Student: The target is an acylphosphatase from Bacillaceae. Its site combines two loops, a helix and the end of the chain, and facing it is an 88-residue helical minibinder.

Target sequence: MECWLMKVYGRVQGVGFRYFTQTEALTLNINGWAKNEDDGTVTVYAIGTASSLEAFLTKVETGPPFAKVKKVTVNKQEEWTNPSTFQIR

Starting binder: NSLKAKKARRLFINIKKARKKIDRALNHPDDISDDEVEALLDELKEVVAQADQYFDDNIDDPDPEMVAQIYQFLADVNKFAKFVKARQ

Predicted starting complex, target first:
């Protein structure tokens, strides 16, 4: 199990991005959360197997229909707590 | 508050209207023109933005029925986007 903290840049707020990530996370058995940030980015905190997280990143880079994802940065976390589901914040 | 309640009621109405239009388009694909598809896409973008804002406005006390309607609506938007892509 690994924990990735992702920052998503682009036209990613107001387009249902957090719902999209939640739906994909449930499919991939990923726990965590997605949050709109004041700087216009979306933060995604994701916990799962390395292979599931790689698949999830591909989905995040695609985004929902009305999103335009320009960049996703990934920072692997050394200390983390495992929430029981994937939440929208 | 009265403003939040008015916005939520408006969103509920907009979701119901948009979902009916999506359902019609998916069940009767030959009856919708390219111009009507583009108009519906514009409407969906606006309603999606409203639905996204609802989560922020009600993060501490969301109405479960509204949340369910939003998730169903967003799933329908995804179906419509696939329909549009296949049509092109």
């Amino acid at each position: 199990m690994e924990c990735w903290l992702m920052k998503v840049y682009g036209r990613v707020q107001g387009v249902g991005f957090r719902y999209f990530t939640q739906t994909e996370a449930l499919t991939l058995n990923i726990n965590g959360w997605a949050k709109n940030e004041d700087d216009g980015t979306v933060t995604v905190y994701a916990i799962g197997t390395a292979s599931s997280l790689e698949a999830f990143l591909t989905k995040v880079e695609t985004g929902p229909p009305f999103a335009k994802v320009k960049k996703v940065t990934v920072n692997k976390q050394e200390e983390w707590t495992n929430p029981s589901t994937f939440q929208i914040r | 508050n009265s403003l939040k309640a008015k916005k939520a009621r408006r969103l509920f109405i907009n979701i119901k209207k948009a979902r009916k239009k999506i359902d019609r388009a998916l069940n009767h694909p030959d009856d919708i023109s390219d111009d009507e598809v583009e108009a519906l896409l514009d409407e969906l973008k606006e309603v999606v933005a409203q639905a996204d804002q609802y989560f922020d406005d009600n993060i501490d006390d969301p109405d479960p029925e509204m949340v369910a309607q939003i998730y169903q609506f967003l799933a329908d938007v995804n179906k419509f986007a696939k329909f549009v892509k296949a049509r092109q």

How do they meet?

Tutor: Binder helices 2 and 3 cover the target's Gly14 loop, its helical Arg18, Tyr19 and Gln22, and the loop bearing Pro65 and Phe66. Target Ile88 and Arg89 complete the site. Every structure and binding outcome here is computed rather than measured.

Student: What about V77S with A81E? In helix 3, Val77 rests on target Phe66 and Ala81 on Pro65.

Tutor: The modelled interaction gets weaker. Ser77 hardly reaches Phe66, although Glu81 and binder Asn78 contact Pro65. Polar side chains probably suit this hydrophobic patch poorly.

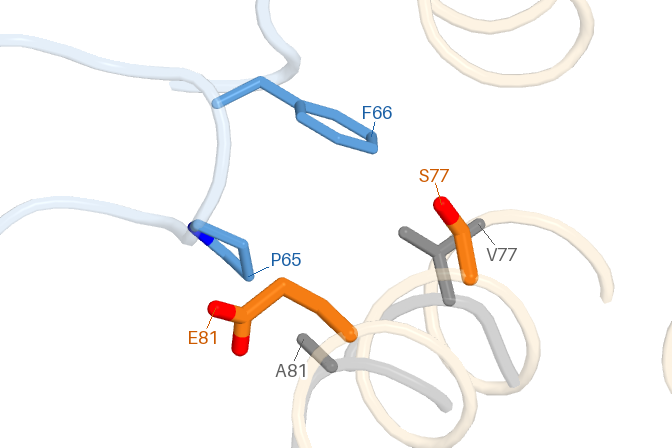
V77S and A81E by target Pro65 and Phe66, with old side chains gray, new ones orange and target residues blue. These views use one predicted model apiece and draw its polar contacts as dashes; the text goes by what most predictions agree on, which may be fewer bonds.

Student: And K45Y with D52L, in helix 2? Lys45 lies against target Phe66, while Asp52 hydrogen-bonds to the Gly14 backbone and forms a salt bridge with Arg18.

Tutor: This candidate is far inferior by the score. No reliable pose emerges. Leucine cannot reproduce the carboxylate's polar contacts, a plausible cause, though Tyr45 may contribute.

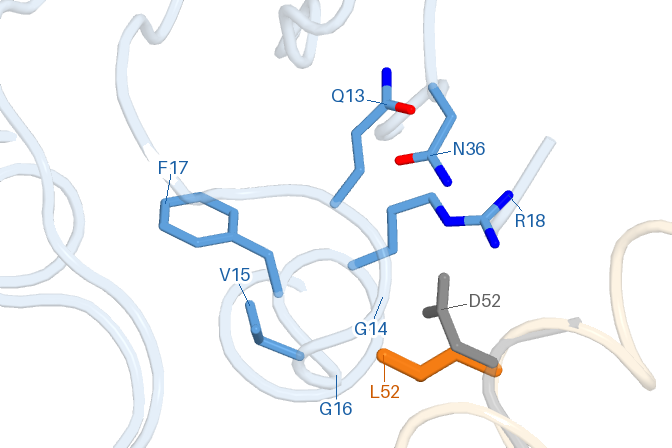
D52L laid onto the incumbent's pose, near target Gly14 and Arg18.

Student: D52S keeps that position polar. How does it fare with L74M, where helix 3 meets target Tyr19?

Tutor: The pair is expected to reduce affinity sharply. The binder cannot be placed with confidence. Serine is shorter and uncharged, so it may fail to link the target's loop and Arg18.

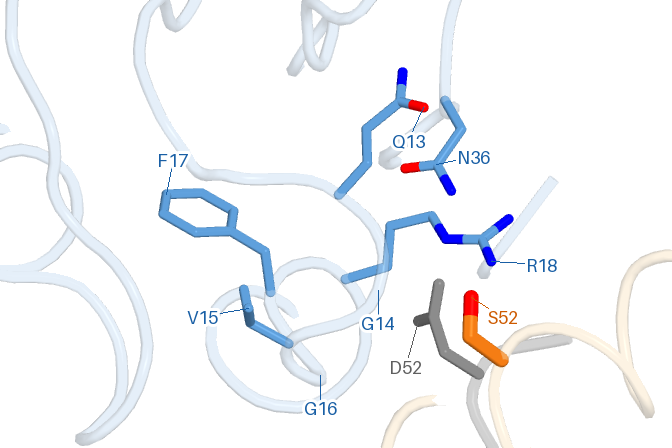
D52S overlaid on the incumbent's pose, beside target Gly14 and Arg18.

Student: What of V48N and Y71L? Val48 in helix 2 sits against target Val15 and Phe66; Tyr71 in helix 3 touches target Tyr19 and hydrogen-bonds to Gln22.

Tutor: The modelled interaction gets much weaker. Both new residues only graze the target, and the Gln22 bond disappears. Looser packing at either position could be responsible.

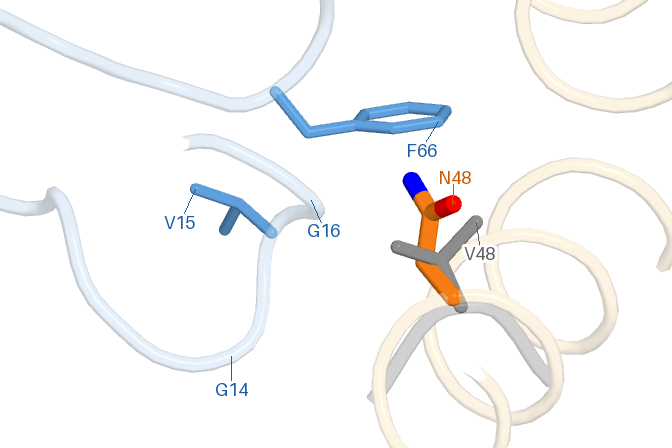
V48N among target Gly14, Val15 and Phe66.

Student: Suppose K45M changes the lysine on target Phe66, and A49P an alanine that skims target Gly14?

Tutor: That is inferior by the score. The contacts look much the same and do not explain it, but proline lacks a backbone NH and may distort helix 2.

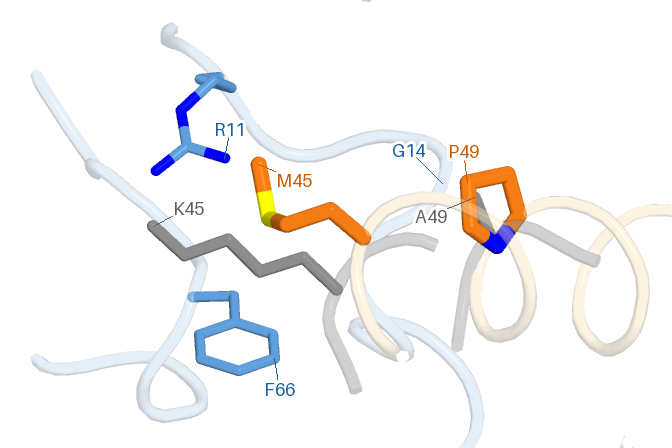
K45M and A49P with target Arg11, Gly14 and Phe66.

Student: How about L41W and I59L? Leu41 in helix 2 contacts target Phe66, and Ile59, in a loop, contacts target Arg89.

Tutor: Predicted binding is essentially unchanged, so the incumbent stays. Trp41 keeps Phe66, and Leu59 touches both Ile88 and Arg89. These positions seem to accept other sizeable hydrophobic residues.

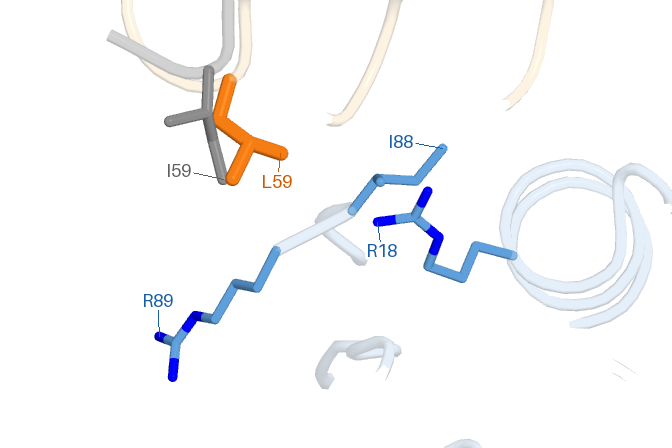
I59L near target Arg18, Ile88 and Arg89.

Student: S33T alters a loop residue with no lasting target contact, and V48T the valine on target Val15 and Phe66. What happens?

Tutor: Expected affinity falls steeply. Thr33 stays uninvolved, and Thr48 keeps Val15 but loses Phe66. Binder Asp52 gains bonds to the target's Val15 and Gly16 backbone, yet a hydroxyl in a hydrophobic spot probably costs more.

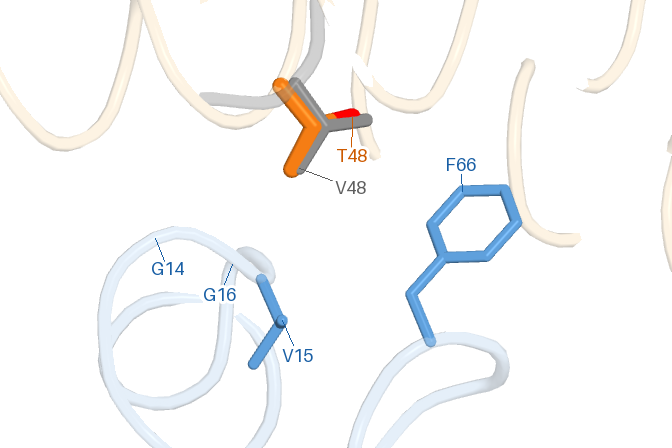
V48T beside target Val15, Gly16 and Phe66.

Student: And L41A with D56A? In helix 2, Leu41 touches target Phe66 and Asp56 pairs with target Arg18.

Tutor: By the score, this is far inferior. Ala41 scarcely reaches Phe66, the salt bridge from position 56 vanishes, and binder Asp52 loses its backbone hydrogen bond with Arg18. Either truncation could matter.

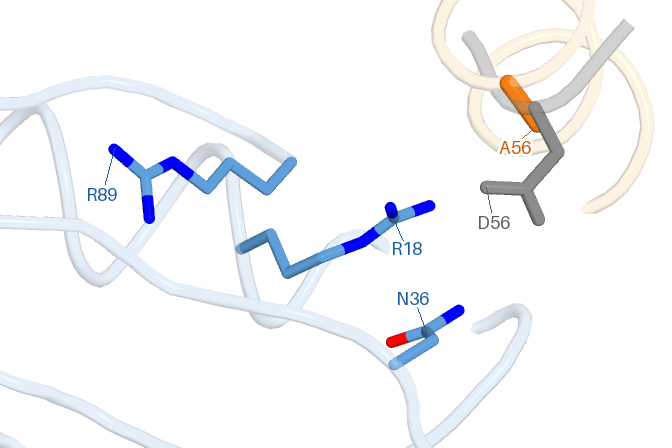
D56A with target Arg18, Asn36 and Arg89.

Student: What follows from I59T and A81R, where the old residues lean on target Arg89 and Pro65 respectively?

Tutor: A much weaker modelled interaction. Arg81 reaches Pro65 and Phe66, but Thr59 lets go of the target. The lost packing, or a charge beside the hydrophobic loop, may be to blame.

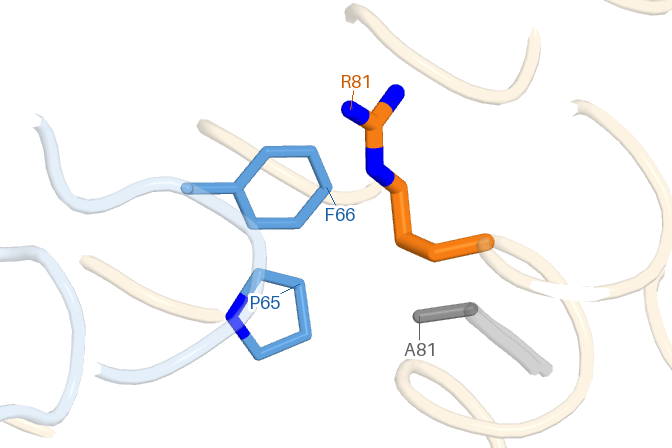
A81R next to target Pro65 and Phe66.

Student: Consider D52P and L74Q, replacing the aspartate at target Gly14 and Arg18 and the leucine on target Tyr19.

Tutor: They are expected to reduce affinity greatly. There is no trustworthy pose to inspect. Proline removes the carboxylate and may bend the helix, while glutamine is a less hydrophobic partner for the ring.

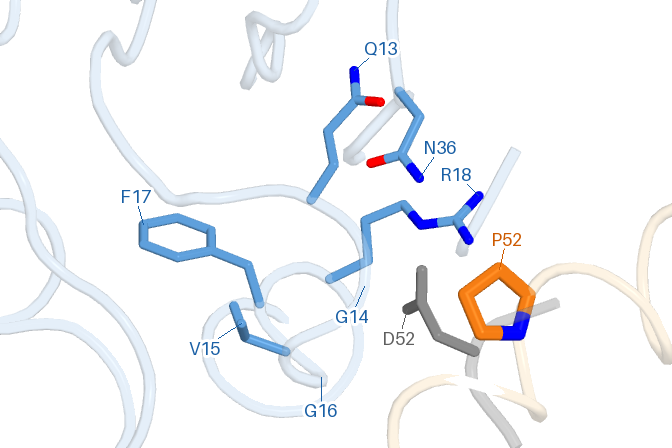
D52P superimposed on the incumbent's pose, near target Gly14 and Arg18.

Student: What if D56M replaces the other acid on target Arg18, while L74A shortens the leucine on Tyr19?

Tutor: The candidate is far inferior by the score. Its placement is uncertain, so I can only infer that losing both a charge pair and hydrophobic bulk hurts.

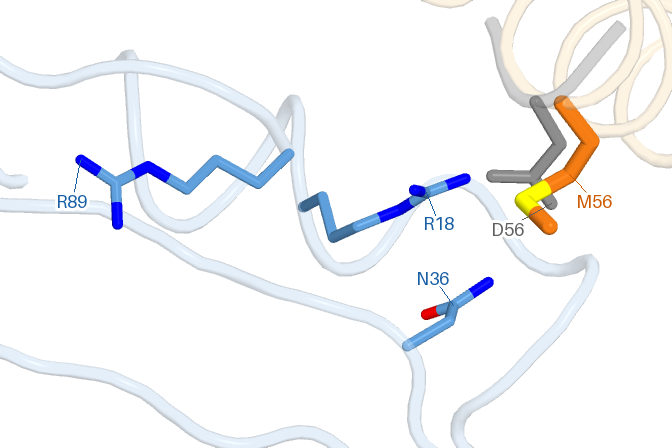
D56M laid onto the incumbent's pose, by target Arg18 and Arg89.

Student: V48I and Y71W enlarge the valine on target Val15 and Phe66 and the tyrosine on target Tyr19 and Gln22. The result?

Tutor: The modelled interaction weakens greatly. Ile48 retains both partners, and Trp71 keeps Tyr19 without the Gln22 bond. Binder Lys45 also comes near target Arg11, another positive charge. Crowding, repulsion or the missing bond could each contribute.

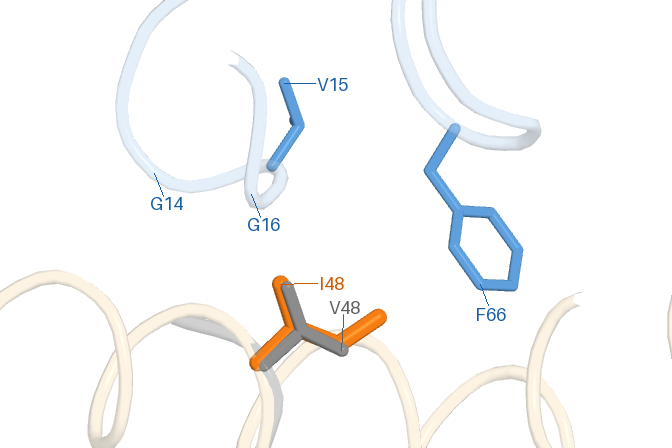
V48I against target Val15 and Phe66.

Student: And K45Q with D52I, at the lysine on target Phe66 and the aspartate on Gly14 and Arg18?

Tutor: Predicted affinity drops a long way. No dependable pose is found. Isoleucine offers backbone NH groups no acceptor, which fits the other Asp52 replacements, though each has a companion mutation.

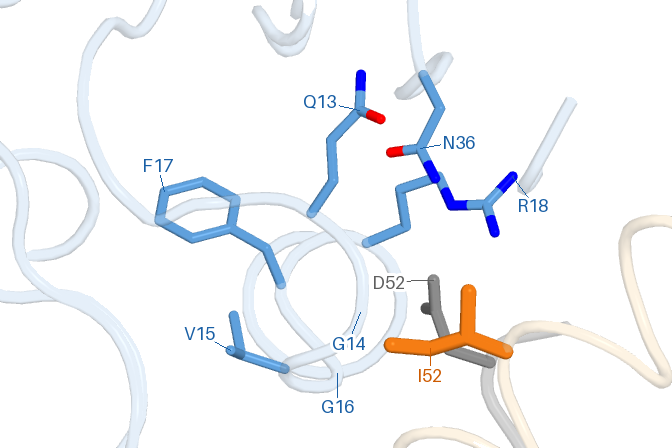
D52I overlaid on the incumbent's pose, near target Gly14 and Arg18.

Student: What about V67I and Y71H in helix 3? Val67 has no stable contact, while Tyr71 meets target Tyr19 and Gln22.

Tutor: The modelled interaction gets stronger, and this candidate becomes the incumbent. Ile67 reaches Tyr19. His71 lies against Tyr19 and Gln22 and hydrogen-bonds to both Gln22 and target Thr23, while binder Asp52 adds a bond to the target's Gly16 backbone. Compact histidine, able to donate and accept hydrogen bonds, may suit this polar spot, but the two mutations are not separated.

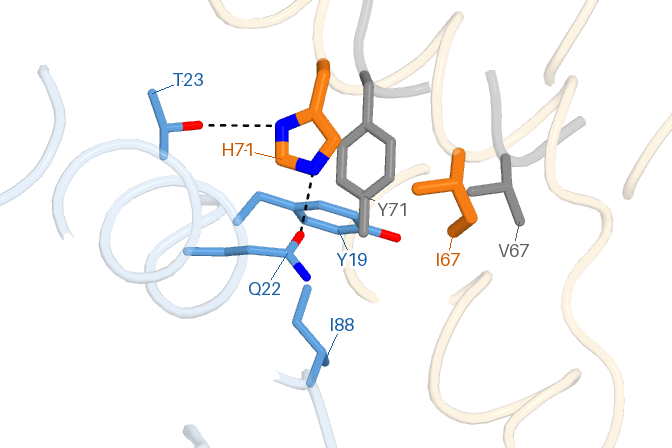
V67I and Y71H with target Tyr19, Gln22 and Thr23.

Student: From there, what do K45W and I70F do? Lys45 touches target Phe66, and Ile70 in helix 3 touches target Tyr19.

Tutor: They leave it far inferior by the score. Both rings keep those partners, and some packing appears elsewhere. However, binder Leu41 loses Phe66, Ala51 its backbone bond to Tyr19, and Asp52 its Gly16 bond. The bulk probably shifts the helices.

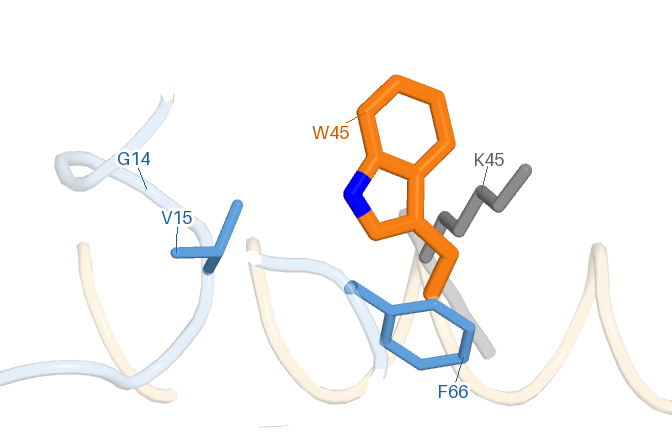
K45W near target Gly14, Val15 and Phe66.

Student: And I67V with I70L, changing two isoleucines that rest on target Tyr19?

Tutor: Expect a large reduction in affinity. Leu70 keeps Tyr19, but Val67 only brushes it. Binder Phe55 trades target Arg89 for Tyr19, and the bonds from binder Ala51 to Tyr19 and His71 to Thr23 disappear. Altered side-chain shape may disturb the fit around that ring.

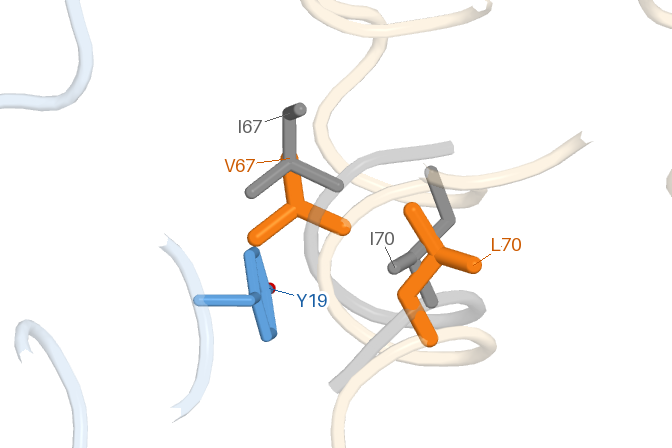
I67V and I70L around target Tyr19.

Student: What about F55I with I67V? Phe55 in helix 2 contacts target Ile88 and Arg89, and Ile67 contacts target Tyr19.

Tutor: This is superior by the score and becomes the incumbent. Ile55 nestles against Tyr19 and Ile88, while Val67 has no lasting contact. Ile55 may take over covering Tyr19, making the larger residue at 67 unnecessary.

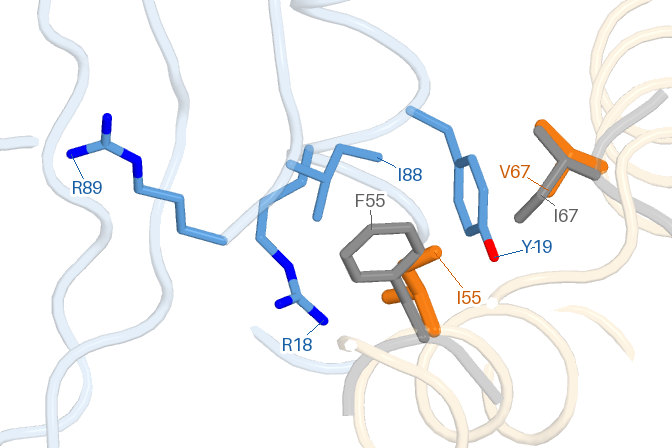
F55I and I67V with target Tyr19, Ile88 and Arg89.

Student: How does that design take D56L and A81S, at the acid paired with target Arg18 and the alanine on Pro65?

Tutor: Its modelled interaction gets much weaker. Ser81 still touches Pro65, whereas Leu56 holds nothing steadily, so the missing salt bridge is the likelier cause.

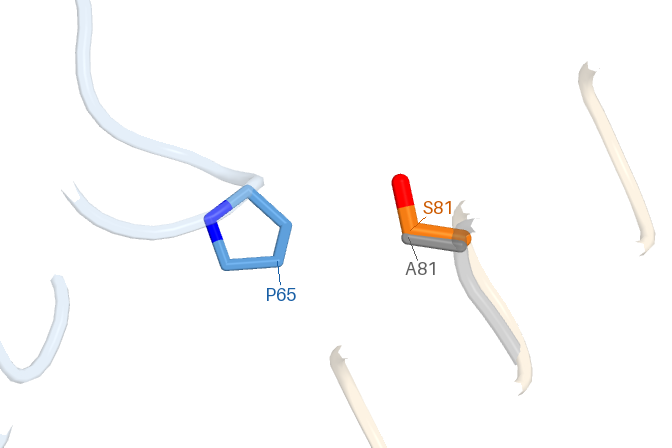
A81S beside target Pro65.

Student: And D52G with A81T? Asp52 now engages target Gly14, Gly16 and Arg18, and Ala81 sits on target Pro65.

Tutor: Predicted affinity is far lower, and the incumbent stands. The pose is unresolved. Glycine removes the whole side chain and may also loosen helix 2.

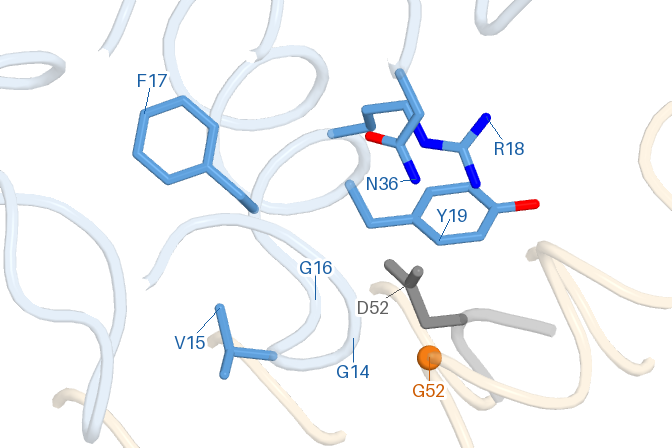
D52G near target Gly14, Gly16 and Arg18.

Student: Which design is best overall?

Tutor: The one carrying F55I and Y71H, with position 67 back to valine. It has a confidently predicted interface and is far superior to the start by the score.

Final binder: NSLKAKKARRLFINIKKARKKIDRALNHPDDISDDEVEALLDELKEVVAQADQYIDDNIDDPDPEMVAQIHQFLADVNKFAKFVKARQ

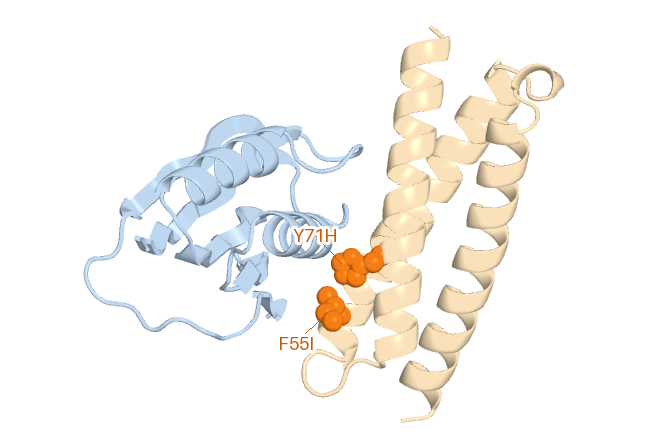
The final complex, with the target pale blue, the binder pale orange, and the F55I and Y71H side chains as orange spheres.

Student: So what does this target want from a binder?

Tutor: The predictions favor two acids on binder helix 2: Asp52, joining the target's glycine loop backbone to Arg18, and Asp56, pairing with the same arginine. They favor nonpolar packing on target Val15, Pro65 and Phe66, supplied by binder Leu41, Leu44, Val48, Val77, a small Ala81 and probably the carbon chain of Lys45. Around target Tyr19 they favor aliphatic Ile55, Ile70 and Leu74, with His71 hydrogen-bonding to target Gln22 and Thr23. Binder positions 41 and 59 appear to allow other large hydrophobic residues.

They disfavor removing either acid, putting polar residues at the hydrophobic contacts, placing proline in helix 2, and adding bulk at binder positions 45, 48, 70 and 71. Because the mutations come in pairs, each preference for a single position remains an inference.